The target is a Fido domain-containing protein from Actinomycetota.

Target sequence: MTATPIYYLTMADLRAIASDVVGEYIVRDPGLLASAVARPQTTVFGADAYSTEWDKAGALLHSNAKNHPLIDGNKRLAIAAGMIFLARNGIDIADLDEDLAYDMMIAVASSELDEVADIAEQLRKVLGHGSRGSST

Starting minibinder sequence: MKKLKDMTVDELKDFAVKKMGGQLNGFLEFAPGPKEYQLIIIWVYFIVQFLDGKEKGLLTKEEEKENKQIRKELLEILKERLKKARQ

The two are predicted to dock like this:
Amino acid sequence: MTATPIYYLTMADLRAIASDVVGEYIVRDPGLLASAVARPQTTVFGADAYSTEWDKAGALLHSNAKNHPLIDGNKRLAIAAGMIFLARNGIDIADLDEDLAYDMMIAVASSELDEVADIAEQLRKVLGHGSRGSST
Amino acid sequence: MKKLKDMTVDELKDFAVKKMGGQLNGFLEFAPGPKEYQLIIIWVYFIVQFLDGKEKGLLTKEEEKENKQIRKELLEILKERLKKARQ
């Protein structure tokens, strides 16, 4: 089986997304922005720390929403970057449930939803990809 | 007014800016892939602006309903055109 390489967002991609969804954004910490862009590619002992596209999208979303690389608009950046990452990697976003998306972002912002694995699972539900074994 | 489904990507960008304010700079010019990938940004733009407006209490019920209808139409356009672009 030949796997298609994962497309990872670049720093230029992330800045362009921020410009579109936030407007004239202000970077609070450029190191945190760089860290967020790199996080999906993190390895531990030569293996991916975030093994699925969903885990990688969750890590990207988490870093932007929680670490606040921007003065304002971190939630908007986090949502946009996570969804664009999934879509660019072939995940069908057609069944997105906007009410679940809103609830997810409130839960992330309030720290009610604070682990990458839990965010990834919620992204599956939000995008309509959790139907097999929906109770798990 | 021209129906959304008949608009080019550039026309949809202009529509989104008029409707929601701000600007869309065509960021996907830096990302590889078909121009239709900009539809993802347009659709995300509507979602994130809606979420921001709802959080701040700035949307009337009529504006929420209109925004929801536009997002549904954009999603259908996105699904159709991205499916073709991936072939």
């Amino acid at each position: 089986m030949t796997a298609t390489p994962i497309y990872y967002l670049t720093m230029a991609d992330l800045r362009a997304i921020a410009s579109d969804v936030v407007g004239e954004y202000i970077v609070r910490d450029p190191g945190l922005l760089a860290s967020a862009v790199a996080r999906p590619q993190t390895t531990v002992f030569g293996a991916d720390a975030y093994s699925t596209e969903w885990d990688k999208a969750g890590a990207l979303l988490h870093s932007n929403a929680k670490n606040h690389p921007l003065i304002d608009g971190n939630k908007r950046l986090a949502i946009a970057a996570g969804m664009i990452f999934l879509a660019r990697n072939g995940i069908d976003i057609a069944d997105l449930d906007e009410d679940l998306a809103y609830d997810m972002m409130i839960a992330v912002a309030s720290s009610e939803l604070d682990e990458v694995a839990d965010i990834a699972e919620q992204l599956r539900k939000v995008l309509g990809h959790g139907s097999r074994g929906s109770s798990t | 007014m021209k129906k959304l489904k008949d608009m080019t990507v550039d026309e949809l960008k202009d529509f989104a800016v008029k409707k929601m304010g701000g600007q869309l700079n065509g960021f996907l010019e830096f990302a590889p892939g078909p121009k239709e990938y900009q539809l993802i940004i347009i659709w995300v733009y509507f979602i994130v602006q809606f979420l921001d407006g709802k959080e701040k209490g700035l949307l009337t019920k009529e504006e929420e309903k209109e925004n929801k209808q536009i997002r549904k139409e954009l999603l259908e356009i996105l699904k159709e055109r991205l499916k073709k672009a991936r072939q």

All structures and outcomes here are computed rather than measured, so read every effect on binding as a prediction.

## Mutant 1: Lys79 to Tyr

What would you expect from changing Lys79 to Tyr in the binder's helix 4?

Prediction: Expect roughly unchanged binding. Either side chain rests against target Ala94, so trading a positive charge for an aromatic ring brings no new partner. The starting design remains the best so far.

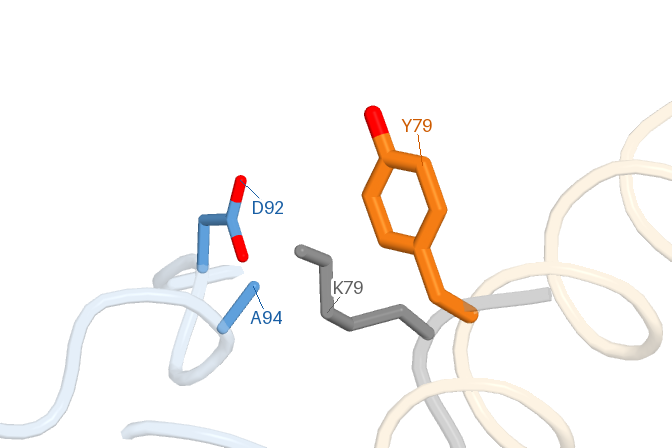
Lys79 to Tyr, with the old side chain in gray, the new one in orange, and target Asp92 and Ala94 in blue. Throughout, dashed lines are the polar contacts of just the one model drawn; only those that persist from model to model count as bonds in the text.

## Mutant 2: Leu24 to Ile, Asp52 to Leu

Is binding lost with Leu24 to Ile in a binder loop and Asp52 to Leu in helix 3?

Prediction: Yes, modelled binding declines. Position 24 still lies against target Asp20, and position 52 against target Arg76. Binder Lys56 is no longer close to the like charge of that arginine, which ought to help, so the contacts do not explain the decline. Neither replacement is kept.

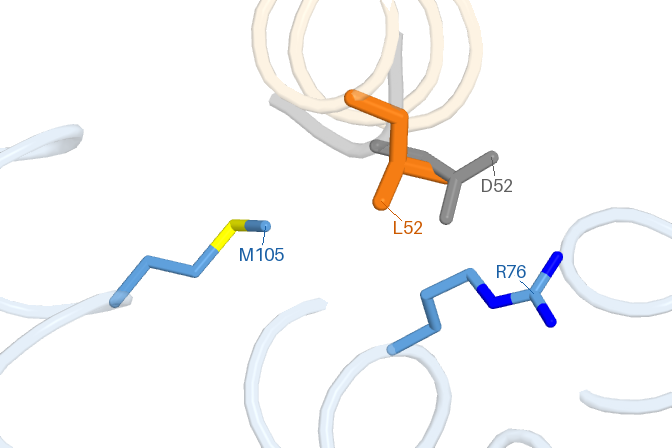
Asp52 to Leu, with target Arg76 and Met105.

## Mutant 3: Val48 to Trp

How would Val48 to Trp, in binder helix 3, change the interaction with the target?

Prediction: It would greatly weaken it. The small valine fits against target Arg76 and Ile79, whereas the tryptophan mutant cannot be placed reliably on the target. A bulky double ring probably has too little room against this target helix. Val48 stays.

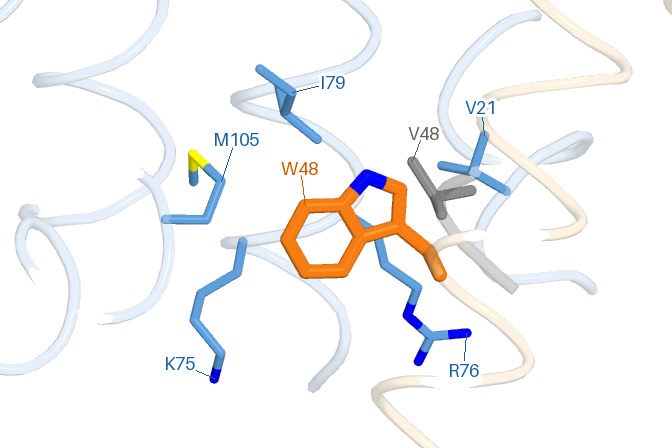
Val48 to Trp, among target Val21, Lys75, Arg76, Ile79 and Met105.

## Mutant 4: Tyr37 to Phe, Leu51 to Arg

Were binder helix 3 to carry Tyr37 to Phe and Leu51 to Arg, how would the design fare?

Prediction: Likely far worse than the best design so far. Tyr37 originally meets target Arg88, and Leu51 meets target Tyr102; the mutant's binding arrangement is uncertain. Putting a charge into a nonpolar contact seems more disruptive than removing a hydroxyl, but this pair alone cannot separate the effects. Both are dropped.

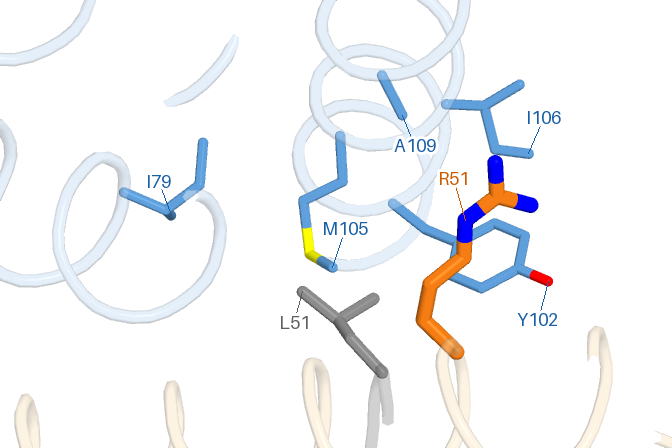
Leu51 to Arg, with target Ile79, Tyr102, Met105 and Ile106.

## Mutant 5: Tyr37 to Ser

Rank Tyr37 to Ser, in binder helix 3, against the best design so far: which binds more strongly?

Prediction: Neither; they look equivalent. Serine gives up the contact with target Arg88. Meanwhile, target Asp20 gains a contact with binder Phe27 and loses a backbone hydrogen bond with binder Asn25. Tyr37 stays, but its ring seems dispensable, which points to Arg51 as the likelier problem in mutant 4.

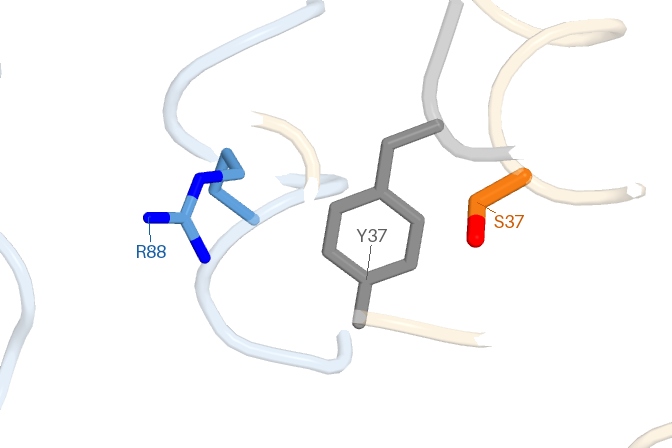
Tyr37 to Ser, with target Arg88.

## Mutant 6: Lys54 to Val

Would Lys54 to Val, in binder helix 3, be a gain or a loss for binding?

Prediction: A loss. Lysine lies against target Tyr102, and with valine no dependable arrangement of the complex emerges. The shorter side chain may fail to reach the ring, and valine is also less suited to helices. Lys54 is retained.

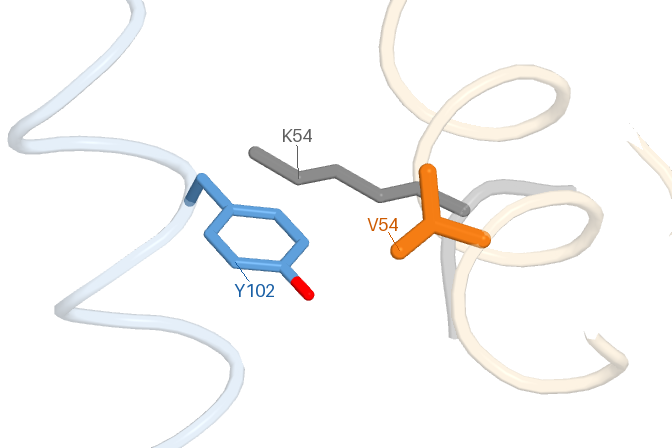
Lys54 to Val, with target Tyr102.

## Mutant 7: Asp52 to Pro

What would you expect from Asp52 to Pro in binder helix 3?

Prediction: Expect weaker binding. Aspartate sits against target Arg76, while the mutant's placement is too uncertain to assign contacts. Proline lacks the backbone amide hydrogen that a helix relies on, so it may distort this part of the binding surface. It is not kept.

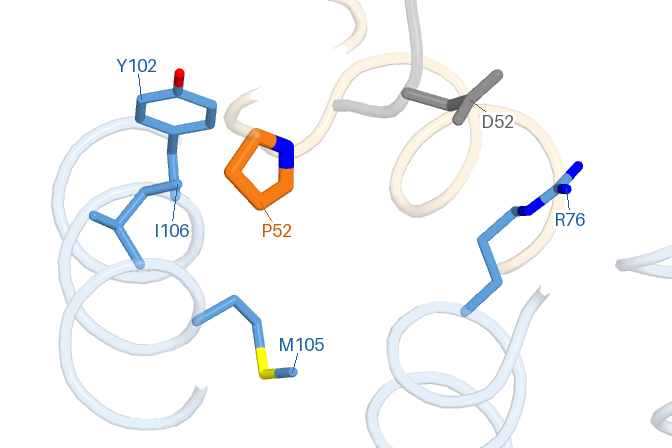
Asp52 to Pro, with the mutant overlaid on the earlier design's pose beside target Arg76, Tyr102, Met105 and Ile106.

## Mutant 8: Asp52 to Tyr

Is binding lost with Asp52 to Tyr at the same binder position?

Prediction: No, it is expected to hold about level. Tyrosine maintains the contact with target Arg76, and binder Lys56 no longer sits near that like charge. A negative charge therefore seems optional at position 52, though with nothing gained, Asp52 stays.

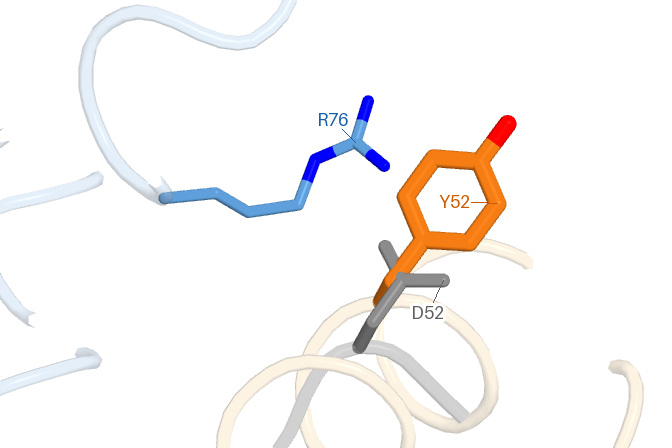
Asp52 to Tyr, beside target Arg76.

## Mutant 9: Leu24 to Ala, Val44 to Phe

How would Leu24 to Ala in the binder loop, with Val44 to Phe in helix 3, change the interaction?

Prediction: It would weaken it. Leu24 originally touches target Asp20, and Val44 nestles against target Ala80 and Met83. The mutant has no well-defined position on the target. Alanine may leave a gap, phenylalanine may crowd the target helix, or both. Neither is carried forward.

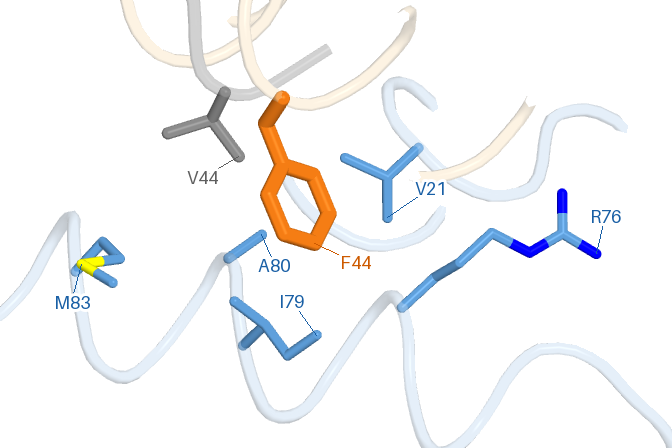
Val44 to Phe, with target Val21, Arg76, Ile79, Ala80 and Met83.

## Mutant 10: Asn25 to Lys

Were the binder loop to carry Asn25 to Lys, how would the design fare?

Prediction: Likely on par with the best design so far. Asparagine makes a hydrogen bond to target Ser19 and a backbone hydrogen bond to target Asp20. Lysine loses both and only grazes Asp20, while binder Ile47 picks up target Glu98. Those bonds may contribute little, or the new contact may offset them. Asn25 stays.

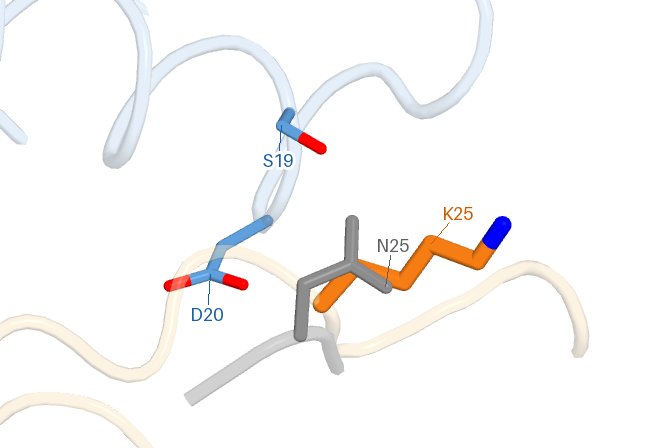
Asn25 to Lys, with target Ser19 and Asp20.

## Mutant 11: Leu75 to Phe

Rank Leu75 to Phe, in binder helix 4, against the best design so far: which binds more strongly?

Prediction: Neither has a clear edge. The contact moves along a target loop, from Ala94 to Leu96. Exchanging one nonpolar contact for another appears to be an even trade, and the starting design still stands.

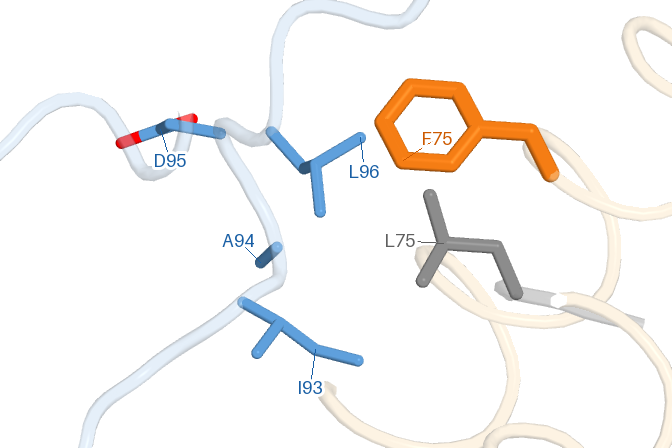
Leu75 to Phe, beside target Ile93, Ala94, Asp95 and Leu96.

## Mutant 12: Phe30 to Ile

Would Phe30 to Ile, in binder helix 2, be a gain or a loss for binding?

Prediction: A gain. Phenylalanine only skims target Asp13 and Ala16. Isoleucine settles against target Asp13 and Ile17, and its backbone hydrogen-bonds to target Arg88. Binder Gln23 also gains a hydrogen bond to target Ser19. The smaller, branched side chain probably lets this region seat more closely. Ile30 is carried forward.

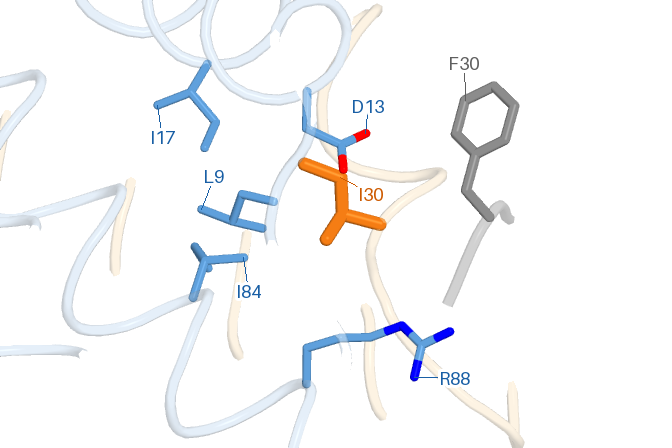
Phe30 to Ile, with the old binder overlaid on the new pose beside target Asp13, Ile17, Ile84 and Arg88.

## Mutant 13: Val48 to Ile

What would you expect from adding Val48 to Ile in binder helix 3?

Prediction: Expect weaker binding than in the Ile30 design. There, valine touches target Val21, Arg76 and Ala80. Isoleucine keeps these and adds target Ile79, so lost contacts cannot be the reason. Together with the tryptophan result, this suggests a tight site that has trouble accepting even one extra carbon. Val48 stays.

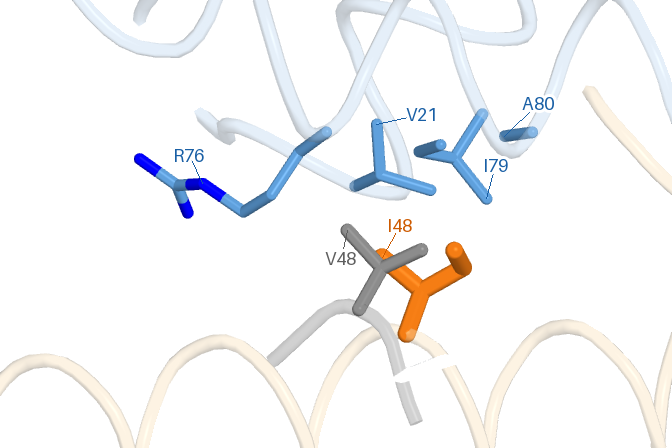
Val48 to Ile, among target Val21, Arg76, Ile79 and Ala80.

## Mutant 14: Leu75 to Lys

Is binding lost with Leu75 to Lys in binder helix 4?

Prediction: No, modelled binding improves. Leucine now only brushes target Ala94, whereas lysine lies along target Ala94 and Asp95 and forms a salt bridge with the latter. Binder Leu78 also reaches Ala94, and binder Trp43 trades contact with target Leu96 for a hydrogen bond to the backbone of target Ile93.

Since phenylalanine made little difference here, this acidic loop seems to reward positive charge more than nonpolar bulk. Lys75 joins Ile30 in the best design so far.

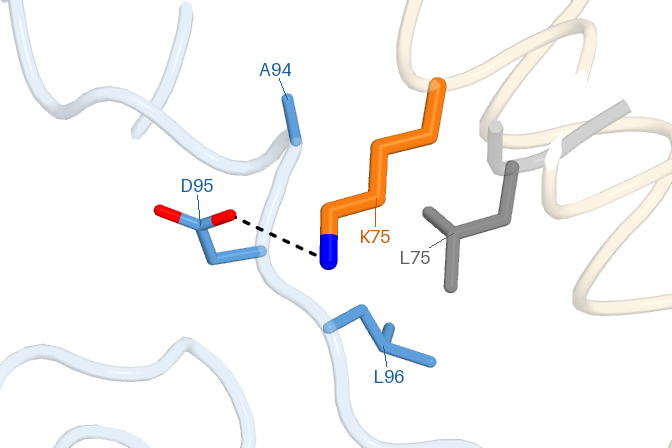
Leu75 to Lys, beside target Ala94, Asp95 and Leu96.

## Mutant 15: Ala31 to Ser, Ile47 to Arg

How would Ala31 to Ser in a binder loop, with Ile47 to Arg in helix 3, change the interaction?

Prediction: It would weaken it sharply. Ala31 has no consistent partner, and serine scarcely reaches target Arg88. Arginine keeps isoleucine's contact with target Leu96 and adds a salt bridge to target Glu98. Other contacts appear too, but binder Leu51 and Glu55 both lose target Met105.

That loss, or the cost of a charge beside a nonpolar surface, may outweigh the salt bridge. Neither replacement is tested alone, and both are dropped.

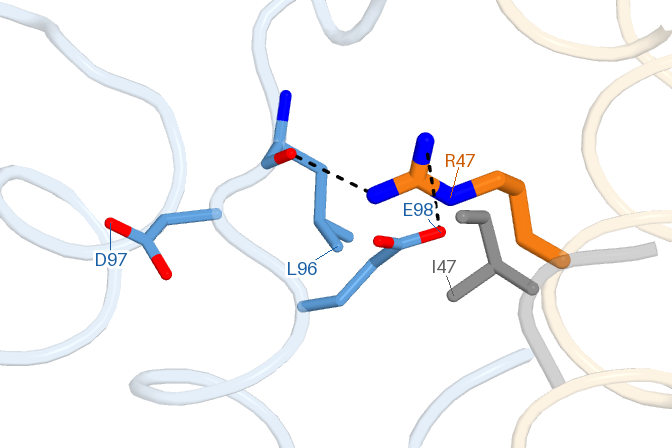
Ile47 to Arg, with target Leu96, Asp97 and Glu98.

## Mutant 16: Phe27 to Met

Were binder helix 2 to carry Phe27 to Met, how would the design fare?

Prediction: Likely far better than the best design so far. Both residues touch target Ile17, Asp20, Val21 and Ile84 and make a backbone hydrogen bond to Asp20. Elsewhere, binder Ile40 shifts from target Ala87 to Ile93, binder Trp43 gives up its hydrogen bond and returns to target Leu96, and binder Lys75 loses its packing against target Asp95.

These shifts do not readily explain so large a gain. Flexible methionine may fit the same patch with less strain than a rigid ring. Met27 is kept.

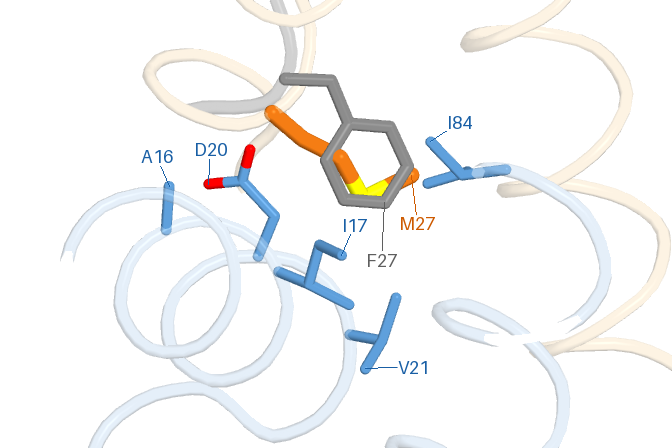
Phe27 to Met, among target Ala16, Ile17, Asp20, Val21 and Ile84.

## Mutant 17: Trp43 to Phe, Arg71 to Ala

Rank a binder with Trp43 to Phe in helix 3 and Arg71 to Ala in helix 4 against the best design so far: which binds more strongly?

Prediction: The mutant appears stronger. Phenylalanine holds on to target Ile93 and Leu96 but not Ala94, and alanine gives up arginine's salt bridge to target Glu98. Among other shifts, binder Lys68 gains a salt bridge to target Asp99, and binder Lys75 hydrogen-bonds to the backbone of target Leu96.

The smaller side chains may let their neighbours settle against this stretch of the target, though neither can take the credit alone. Both are carried forward.

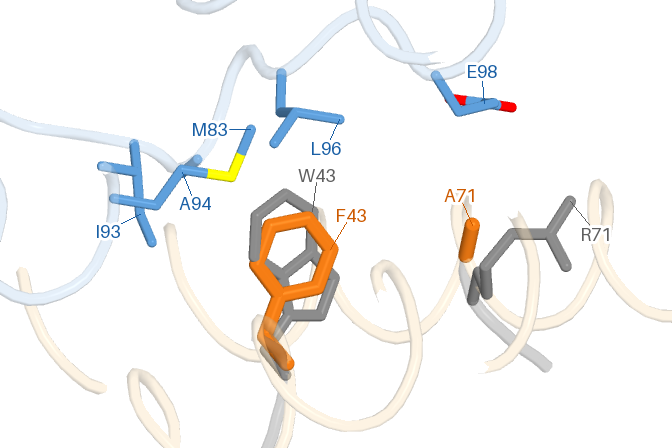
Trp43 to Phe and Arg71 to Ala, with target Met83, Ile93, Ala94, Leu96 and Glu98.

## Mutant 18: Val44 to Tyr

Would Val44 to Tyr, in binder helix 3, be a gain or a loss for binding?

Prediction: A loss. Valine sits against target Ala80, Met83 and Ile84. Tyrosine keeps only Met83 of these and reaches target Ile93 and Leu96 instead, while binder Val48 loses target Ile79. The ring is probably too large for valine's site, which would also fit the phenylalanine in mutant 9. Val44 stays.

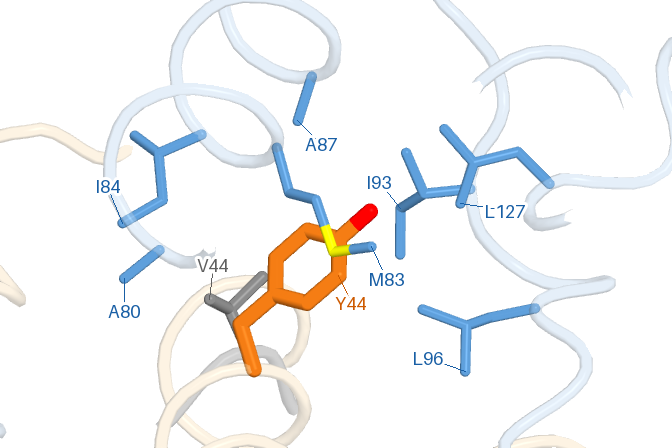
Val44 to Tyr, with target Ala80, Met83, Ile84, Ile93 and Leu96.

## Mutant 19: Gln49 to Tyr, Lys79 to Arg

What would you expect from Gln49 to Tyr in binder helix 3 together with Lys79 to Arg in helix 4?

Prediction: Expect roughly unchanged binding. Tyrosine keeps the contact with target Val21 and adds a hydrogen bond to the backbone of target Asp20. Arginine preserves the salt bridge to target Asp95 and exchanges packing against target Ala94 for a hydrogen bond to its backbone. The new bonds may merely replace bonds to water. Neither replacement is kept.

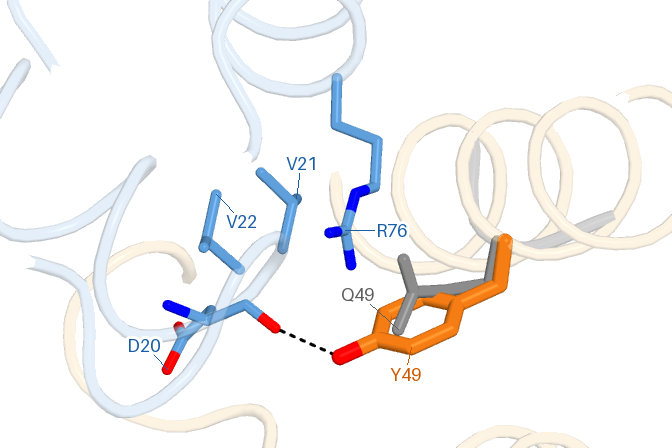
Gln49 to Tyr, with target Asp20, Val21, Val22 and Arg76.

## The best design overall

The best design combines Phe27 to Met, Phe30 to Ile, Trp43 to Phe, Arg71 to Ala and Leu75 to Lys. It is predicted to bind far better than the starting design, and its interface is modelled with confidence.

Final sequence: MKKLKDMTVDELKDFAVKKMGGQLNGMLEIAPGPKEYQLIIIFVYFIVQFLDGKEKGLLTKEEEKENKQIAKELKEILKERLKKARQ

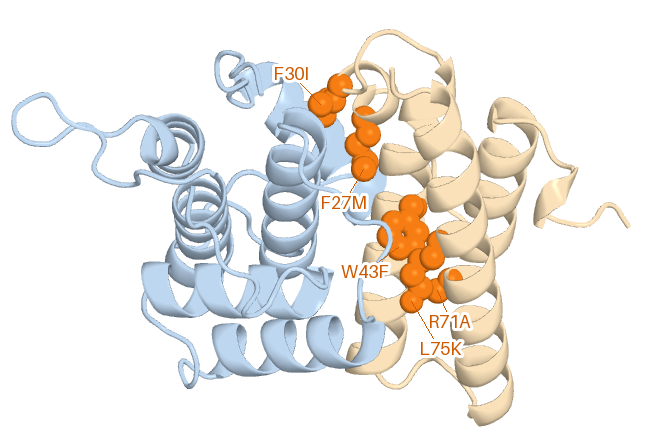
The whole final complex, with the target in pale blue, the binder in pale orange and side chains that differ from the start as orange spheres.

## What this target wants from a binder

In binder helix 2, the predictions favor nonaromatic, nonpolar side chains facing target Ile17 and Ile84: methionine at 27 and isoleucine at 30. The preceding loop supplies hydrogen bonds to target Ser19 and Asp20, although binder Asn25 appears replaceable.

Along helix 3, they favor a closely fitted nonpolar face. Binder Val44 and Val48 meet the target helix around Ala80, binder Phe43 and Ile47 cover target Leu96, and binder Leu51 and the long Lys54 lie against target Tyr102. In helix 4, they favor lysine at 75, which joins binder Lys68 and Lys79 opposite target Asp95, Glu98 and Asp99. Not every salt bridge is needed, since the best design does without Arg71.

The predictions argue against larger side chains at binder positions 44 and 48, proline at 52 and valine at 54. Arginine at 47 or 51 also looks risky, though each appears only in a paired replacement. Overall, they favor side chains that fit the available space over those that simply add contacts.